A phenylalanine on a helix of the target, the ubiquinone biosynthesis accessory factor UbiT from Corallincola, sits among the side chains of a 116-residue nanobody. All outcomes here are predictions, drawn from complexes that are themselves modelled rather than measured.

Target: MLPLKLRDWIVSHGPGLVRRPLSVTPFAVYRPLLAKVLDQLLAEPLAEGELDFLEGRWLKIDISDLGMEFCLSVSNEQLKLSSNIPDSDVIFSAQLNDLVLISARREDPDTLFFQRKLKIEGDTELGLEVKNLLAQLDMELLPGWLQKSSETAADWVESANRRQLIESDPA

Starting nanobody: EVQLVESGGGQVETGGSLRLSCQASGSISSILMMAWFRQRPGKEREFVATIESKKGPTTYGSSVKGRFTISRDNAKSTVYLQMNSLKPEDTAVYYCYALTKSGESWGQGTQVTVSS

Here is the predicted structure of the unmutated complex.
Amino acid sequence: MLPLKLRDWIVSHGPGLVRRPLSVTPFAVYRPLLAKVLDQLLAEPLAEGELDFLEGRWLKIDISDLGMEFCLSVSNEQLKLSSNIPDSDVIFSAQLNDLVLISARREDPDTLFFQRKLKIEGDTELGLEVKNLLAQLDMELLPGWLQKSSETAADWVESANRRQLIESDPA
Amino acid sequence: EVQLVESGGGQVETGGSLRLSCQASGSISSILMMAWFRQRPGKEREFVATIESKKGPTTYGSSVKGRFTISRDNAKSTVYLQMNSLKPEDTAVYYCYALTKSGESWGQGTQVTVSS
């Protein structure tokens, strides 16, 4: 087990360290992994029509601390993935650690939205549909190693947040 | 364009219950979701519960989950907050909130006081 000081440092600085090598990596290199993960998470919702609200519409996902953006749409019951759609209908922005907490079910999207940690820009109604989809995704469909990595990262993030909360509200 | 009026606040003993109401008027067709916030003495305003106009999950803040229930009556354009098992820590001004297509609207707030 890593020391708590190192864990807290990784939580606060890790995304910035990943941002640099990611910024020089072409989308084509990480697209296959991204597409595979999205296909696994979204195959069932897609088949059940829960993604119909994206038909003919573009959602931009912005993981702001990583500098990572990609765009998602649905056409003919198939996911479409692109590196950039200039006039996306809605932009959904978050930081990596907050997405990790959602993926491990340690935090809900509504709480993060009202805390301004999850931002929706553009078509607000479309953005709420995206938020609701995110809250319902079954993260157990992910590969086991990714689930374990996500749960470990979420434990570290929760621990770091809890220590900060105790220091700011000692009552 | 949307106006929100809270009611139902007051004083209650620990363990008691209260039901808050928030009636919306004006451009109510533009409302996408409604929520309750509260501001405890000396603290920043915090999220309590939310409900969407059409469908979607209800969501609760961790300190009230299991004790508070948000609901709506679309015919009356009213959202309710049923508060059970109240604690002195629940003492706050409770604000109604609406997210609309053009922005956010807030009510004036209603005081809830939970005595020991």
């Amino acid at each position: 087990m890593l020391p708590l000081k190192l864990r807290d440092w990784i939580v606060s600085h890790g995304p910035g360290l990943v941002r640099r090598p990611l910024s020089v990596t072409p989308f084509a290199v990480y697209r296959p992994l991204l597409a595979k993960v999205l296909d696994q998470l979204l195959a069932e919702p897609l088949a059940e029509g829960e993604l119909d609200f994206l038909e003919g519409r573009w959602l931009k996902i912005d993981i702001s601390d990583l500098g990572m953006e990609f765009c998602l749409s649905v056409s003919n019951e198939q996911l479409k993935l692109s590196s950039n759609i200039p006039d996306s209908d809605v932009i959904f922005s978050a930081q990596l650690n907050d997405l990790v907490l959602i993926s491990a079910r340690r935090e809900d999207p509504d709480t993060l939205f009202f805390q301004r940690k999850l931002k929706i820009e553009g078509d607000t109604e479309l953005g709420l549909e995206v938020k609701n989809l995110l809250a319902q995704l079954d993260m157990e469909l992910l590969p086991g190693w990714l689930q374990k990595s996500s749960e470990t990262a979420a434990d570290w993030v929760e621990s770091a947040n809890r220590r900060q909360l105790i220091e700011s509200d000692p009552a | 364009e949307v106006q929100l009026v809270e009611s139902g606040g007051g004083q209650v003993e620990t363990g008691g219950s209260l039901r808050l109401s928030c009636q919306a008027s004006g451009s109510i067709s533009s409302i996408l979701m409604m929520a309750w916030f509260r501001q405890r003495p000396g603290k920043e305003r915090e999220f309590v519960a939310t409900i969407e106009s059409k469908k979607g999950p209800t969501t609760y803040g961790s300190s009230v989950k299991g004790r508070f229930t948000i609901s709506r009556d679309n015919a009356k354009s009213t959202v309710y907050l049923q508060m059970n098992s109240l604690k002195p820590e629940d003492t706050a001004v409770y604000y109604c909130y609406a997210l609309t297509k053009s922005g956010e609207s807030w009510g004036q707030g209603t005081q809830v006081t939970v005595s020991s």

Numbering is sequential along each chain, not by antibody convention, and the phenylalanine is target F114. Each mutation changes the binder, in its framework or its CDR loops. Every mutant is built from, and compared with, the best so far, called the working design.

## Y97V

Binder Y97, in CDR3, rests against target F114. Is Y97V predicted to enhance affinity, reduce it or be neutral?

Prediction: Strongly affinity-reducing. The mutant has no reliable pose. Valine is probably too short to reach the phenylalanine ring.

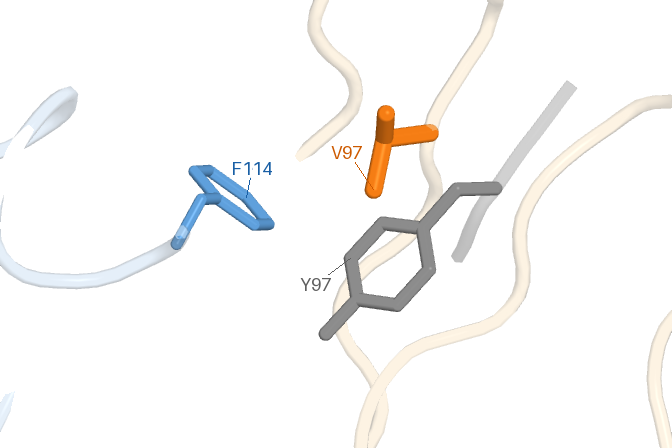
Y97V beside target F114, with the old side chain gray, the new one orange and target residues blue. The close-ups each come from a single predicted structure, whose polar contacts are dashed; the text counts only contacts that most of the models share.

## P57T

Binder P57, in CDR2, grazes target N132. Is P57T expected to bind more strongly or more weakly than the working design?

Prediction: Far more weakly. No dependable complex emerges. So slight a contact does not explain this, though a β-branched threonine may alter the loop's shape.

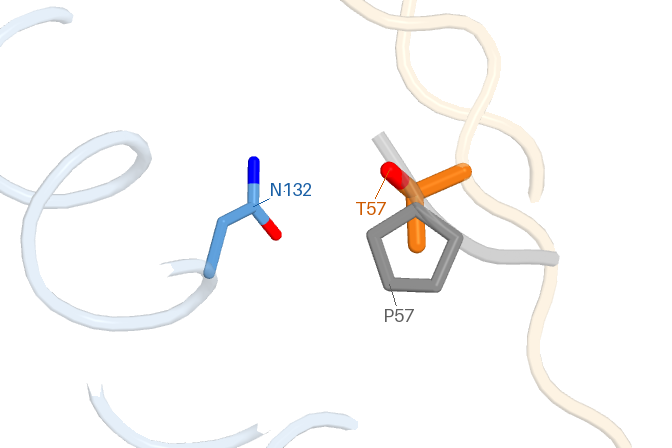
P57T laid onto the earlier pose, near target N132.

## L32M

Binder L32, in CDR1, lies against target T124, E125 and L128. After L32M, does the modelled binder attach better?

Prediction: No, it attaches less well. Methionine meets the same residues, so the contacts leave the loss unexplained. Its more flexible chain may cost more to hold still.

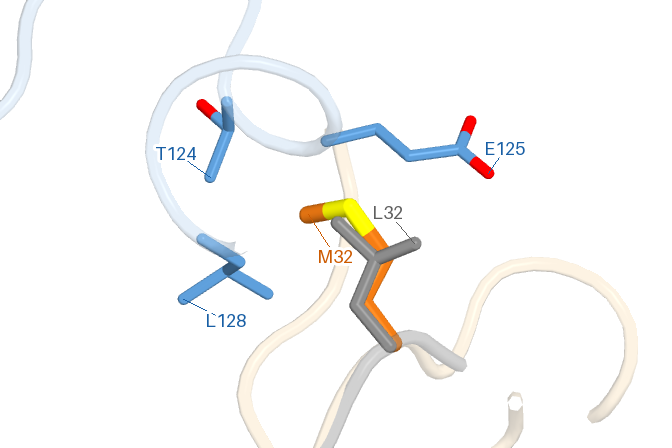
L32M against target T124, E125 and L128.

## E52L

Binder E52, in CDR2, forms a salt bridge with target K131 and a hydrogen bond with N132. Does E52L raise predicted affinity, lower it or leave it alone?

Prediction: It raises it, and E52L is carried forward. The pose shifts and L52 meets target L128. Binder F47 reaches target D110, and the binder's P57 backbone hydrogen-bonds to target N132, while binder L32, A35 and T50 give up some packing. The gain may reflect nonpolar contact with L128, the new seating, or both.

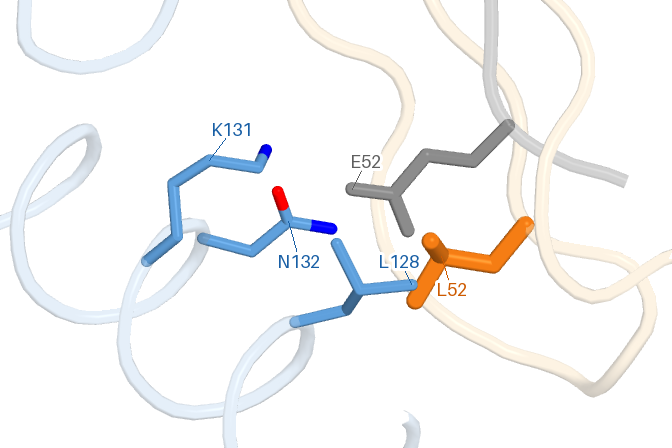
E52L among target L128, K131 and N132.

## L99R

Binder L99, in CDR3, nestles against target F113 and L128. Is L99R a stronger or weaker binder in the model?

Prediction: Much weaker. Its placement becomes uncertain, probably because a long, charged arginine suits this hydrophobic patch poorly.

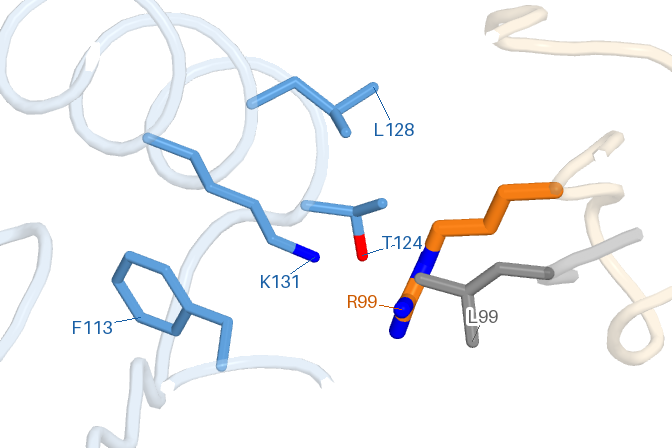
L99R with target F113, T124, L128 and K131.

## A35G/L52E/E104P

Binder A35 in CDR1 brushes target F114, binder L52 touches target L128, and binder E104 in CDR3 pairs with target R116. Is A35G/L52E/E104P expected to attach better?

Prediction: No, far less well, with no settled pose. The mutant undoes E52L, removes a salt bridge and introduces glycine and proline, either of which can disturb a strand. Their effects cannot be separated.

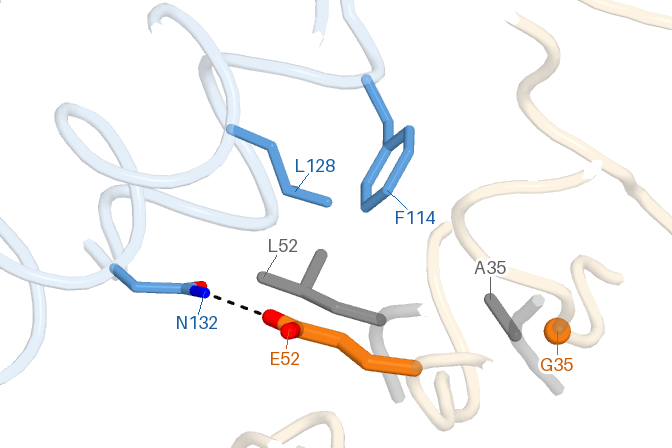
L52E and A35G with target F114, L128 and N132.

## T59V

Binder T59, in CDR2, hydrogen-bonds to target D110. Would you class T59V as enhancing, reducing or neutral for computed affinity?

Prediction: Sharply reducing. V59 lies instead against target N132, A135 and Q136. Binder M33, F47 and T50 all lose target F114, although binder W106 gains it. Valine has threonine's shape without its hydroxyl, suggesting that the hydrogen bond helps align the interface.

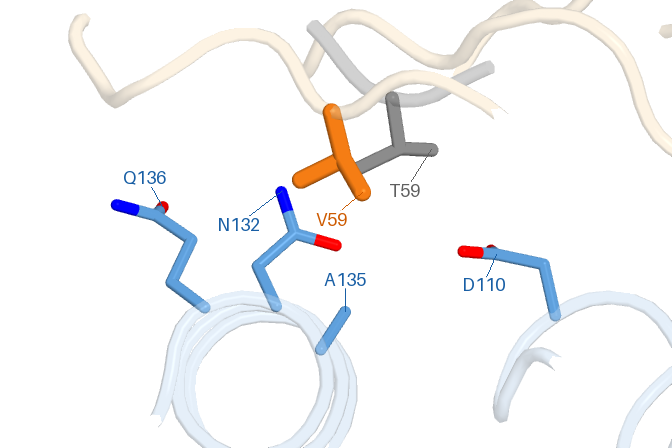
T59V with target D110, N132, A135 and Q136.

## P57A

Binder P57 now touches target Q136 and makes a backbone hydrogen bond to target N132. Does P57A make predicted binding stronger or weaker?

Prediction: Stronger, and the working design becomes E52L/P57A. A57 only skims target N132. Binder K55 gains a salt bridge to target E129, while binder K54 loses its bridge to target E125. Since threonine fares badly here, the benefit may lie in a small, unbranched side chain that lets the loop settle.

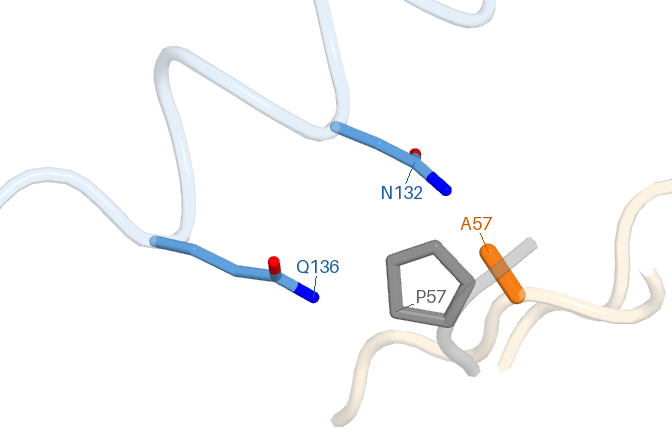
P57A near target N132 and Q136.

## K54T/A57P/Y97F

In the binder's CDR2, K54 and A57 lightly touch target E125 and N132 respectively, while binder Y97 leans on target F114. Does K54T/A57P/Y97F improve modelled attachment?

Prediction: No, it is far poorer, and no clear pose results. Restoring proline reverses a gain, but losing the lysine's charge or the tyrosine's hydroxyl could also contribute.

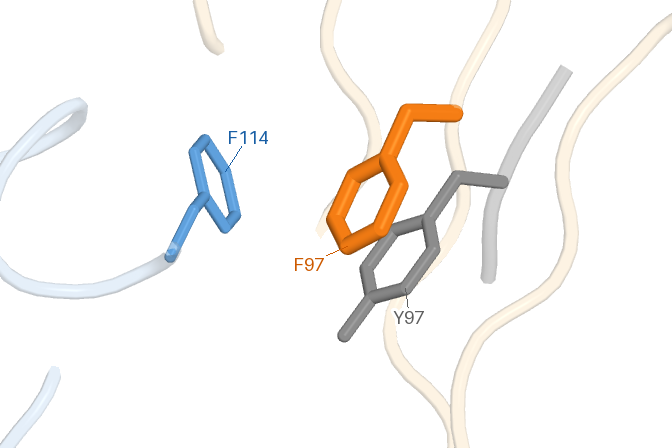
Y97F beside target F114.

## E104Y

Binder E104 forms a salt bridge with target R116. Is the expected effect of E104Y on affinity favorable, unfavorable or neutral?

Prediction: Very unfavorable. The binder cannot be placed reliably. Tyrosine is bulky and uncharged, so the lost charge pair is a likely cause.

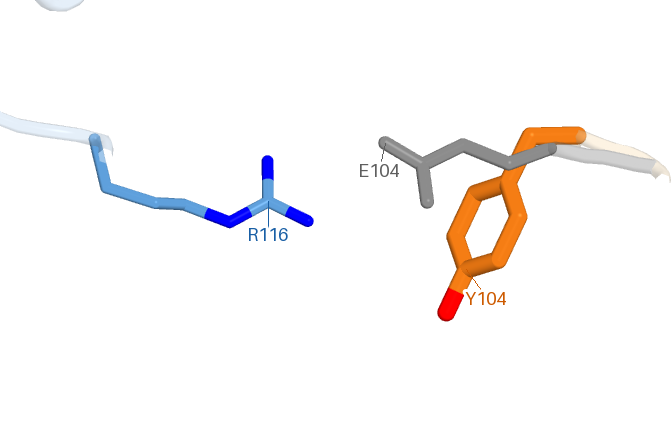
E104Y laid onto the earlier pose, beside target R116.

## K55R

Binder K55, in CDR2, pairs with target E129. Is K55R predicted to be stronger or weaker than the working design?

Prediction: Neither, about on par, so lysine stays. R55 keeps the salt bridge and adds packing against target E129. Either positive side chain appears to serve in this pose.

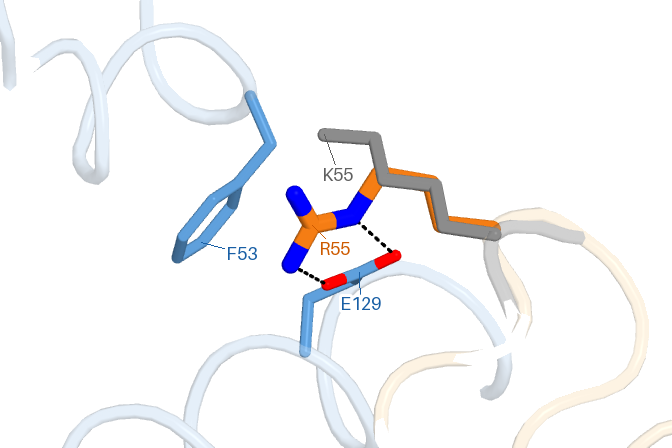
K55R with target F53 and E129.

## K54R/A57G/T59R

Binder K54 and A57 just reach target E125 and N132 respectively. Binder T59 hydrogen-bonds to target D110 and touches N132. Does K54R/A57G/T59R attach better in the model?

Prediction: No, much less well, and its pose is unresolved. Losing the T59 hydroxyl is a plausible cause, given T59V, but glycine may also loosen the loop, and no mutation is isolated here.

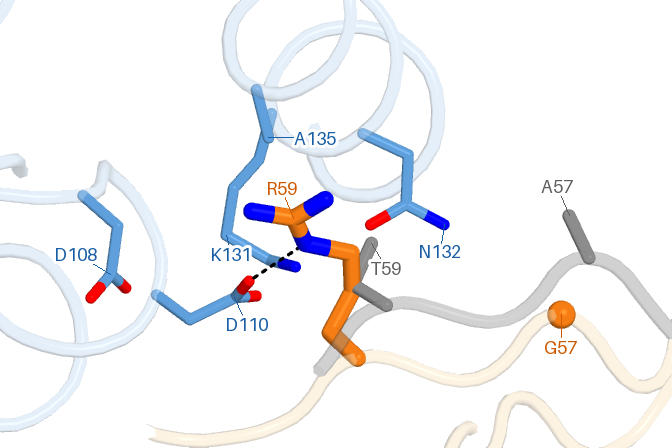
T59R and A57G with target D108, D110, K131, N132 and A135.

## L52N

Binder L52 now sits against target L128, E129 and N132. Does L52N enhance, reduce or preserve predicted affinity?

Prediction: It reduces it. N52 hydrogen-bonds to target N132, but the leucine's packing disappears, as does the bridge from binder K55 to target E129. New contacts from binder L32, M33 and A35 apparently do not compensate.

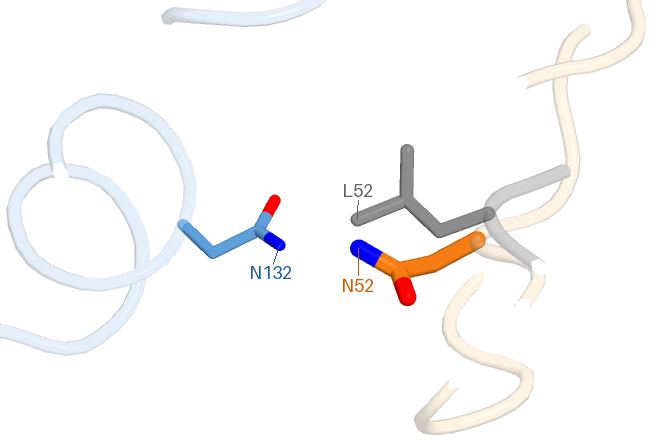
L52N near target N132, with the old binder laid onto the new pose.

## A35N

Binder A35 lies just within reach of target F114. Is A35N expected to strengthen or weaken binding?

Prediction: Weaken it greatly. There is no trustworthy pose. A larger, polar amide probably fits badly in the space beside the ring.

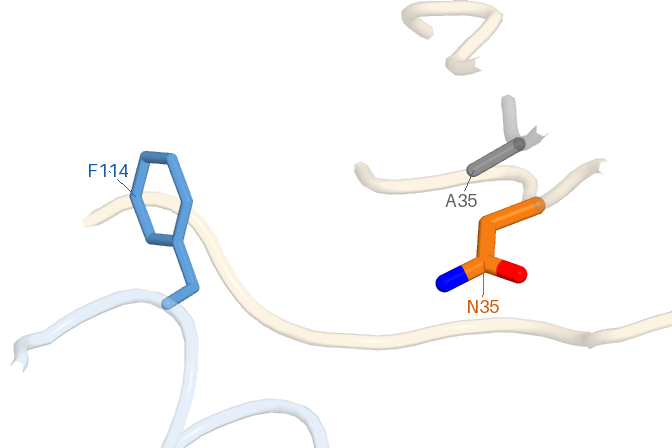
A35N beside target F114.

## L52N/K55R/Y97M

Binder L52 touches target L128, E129 and N132, binder K55 pairs with target E129, and binder Y97 meets target F114. After L52N/K55R/Y97M, is the binder predicted to attach better?

Prediction: Yes, and all three mutations join the working design. The pose shifts. N52 hydrogen-bonds to target D110 and N132, while R55 forms salt bridges with target D108 and D110 and lies along N132 and A135. M97 keeps contact with target F114, and binder T59 loses its bond to target D110.

Alone, L52N is worse and K55R neutral, while Y97M is untested. The mutations may cooperate in the new pose, and none can take sole credit.

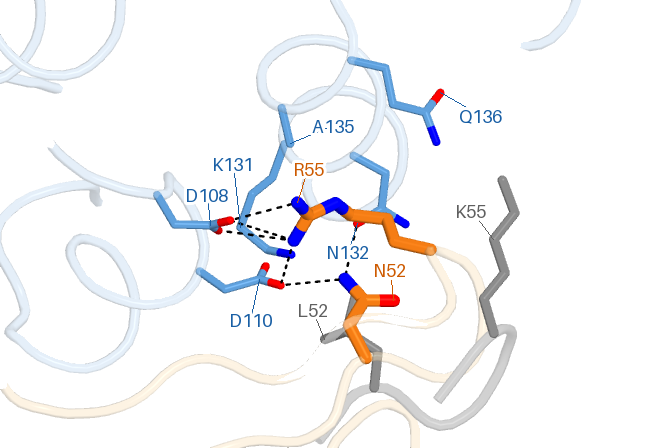
L52N and K55R near target D108, D110, N132 and A135, with the old binder laid onto the new pose.

## L32G/R55K/L99R

Binder L32 covers target T124, E125 and L128, binder R55 bridges to target D108 and D110, and binder L99 contacts target F113, T124 and L128. Is L32G/R55K/L99R enhancing, reducing or neutral for modelled affinity?

Prediction: Heavily reducing, with no convincing pose. L99R is already damaging alone in an earlier design, though removing another leucine and changing R55 may add to the loss.

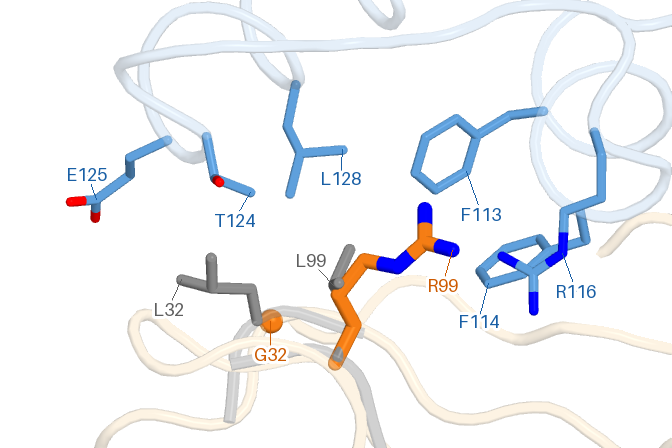
L99R and L32G laid onto the earlier pose, near target F113, T124, E125 and L128.

## T50S

Binder T50, in CDR2, presses against target F114. Is computed binding stronger or weaker with T50S?

Prediction: Far weaker. The complex is no longer well defined. Serine keeps the hydroxyl but lacks the methyl group, which may support the target's ring or stiffen the binder's strand.

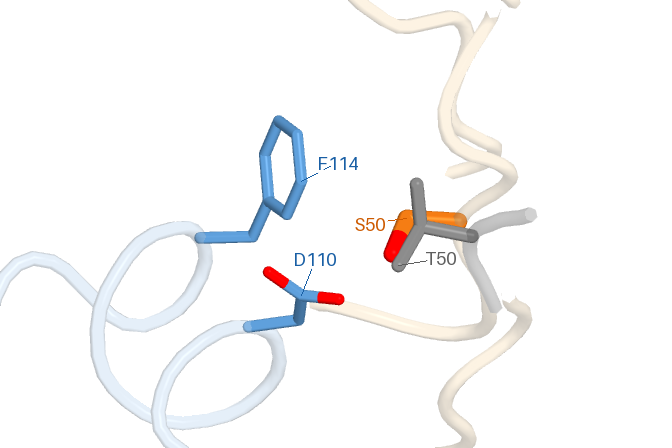
T50S laid onto the earlier pose, with target D110 and F114.

## K101L

Binder K101, in CDR3, makes a salt bridge with target E125. Is attachment expected to improve after K101L?

Prediction: No, it falls steeply, and the pose is uncertain. Leucine cannot pair with glutamate, so the mutant probably loses an electrostatic anchor.

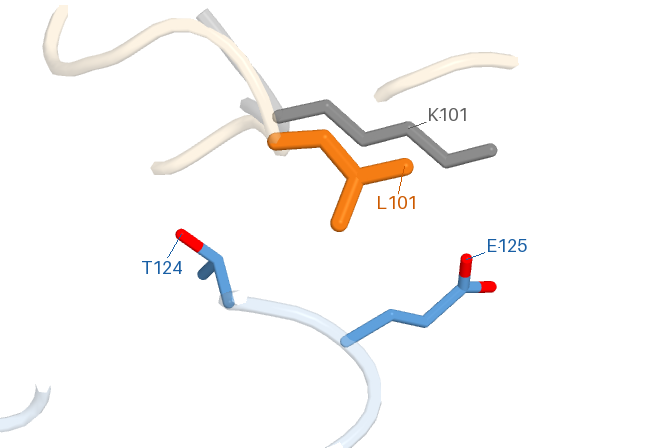
K101L laid onto the earlier pose, near target T124 and E125.

## What the predictions favor

The best design overall carries E52N/K55R/P57A/Y97M relative to the start. It is predicted to bind far better than the starting nanobody, with a confidently modelled interface.

Final nanobody: EVQLVESGGGQVETGGSLRLSCQASGSISSILMMAWFRQRPGKEREFVATINSKRGATTYGSSVKGRFTISRDNAKSTVYLQMNSLKPEDTAVYYCMALTKSGESWGQGTQVTVSS

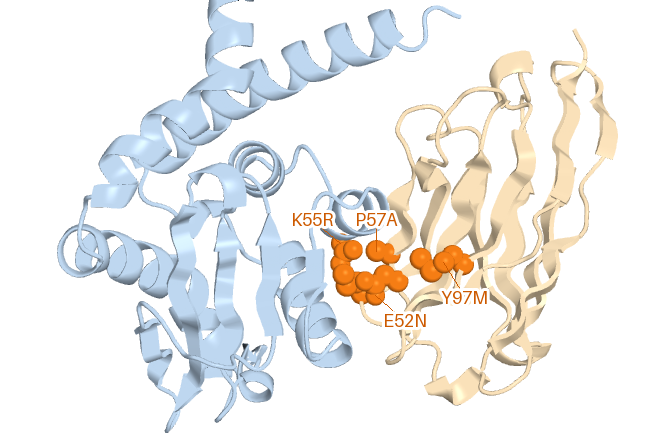
The whole final complex, with the target pale blue, the binder pale orange and the side chains of E52N/K55R/P57A/Y97M as orange spheres.

The predictions favor a close, largely nonpolar cradle for target F114, made of binder M33, A35, F37, F47, T50 and M97. Within it, they prefer alanine at 35, threonine at 50 and a side chain with reach at 97. Alongside, binder leucines 32 and 99 cover the patch around target L128.

Around this core, they favor matched charges: binder R55 with target D108 and D110, binder K54 with target E129, binder K101 with target E125, and binder E104 with target R116. Binder T59 supplies a hydrogen bond, now to target T111, and alanine suits binder position 57. Binder N52 is favored over leucine only in the company of R55 and M97.

The changes to avoid in the binder are charge at 99, polar bulk at 35, trimming to serine at 50 or valine at 97, threonine at 57, and removing the hydroxyl at 59 or the charges at 101 and 104.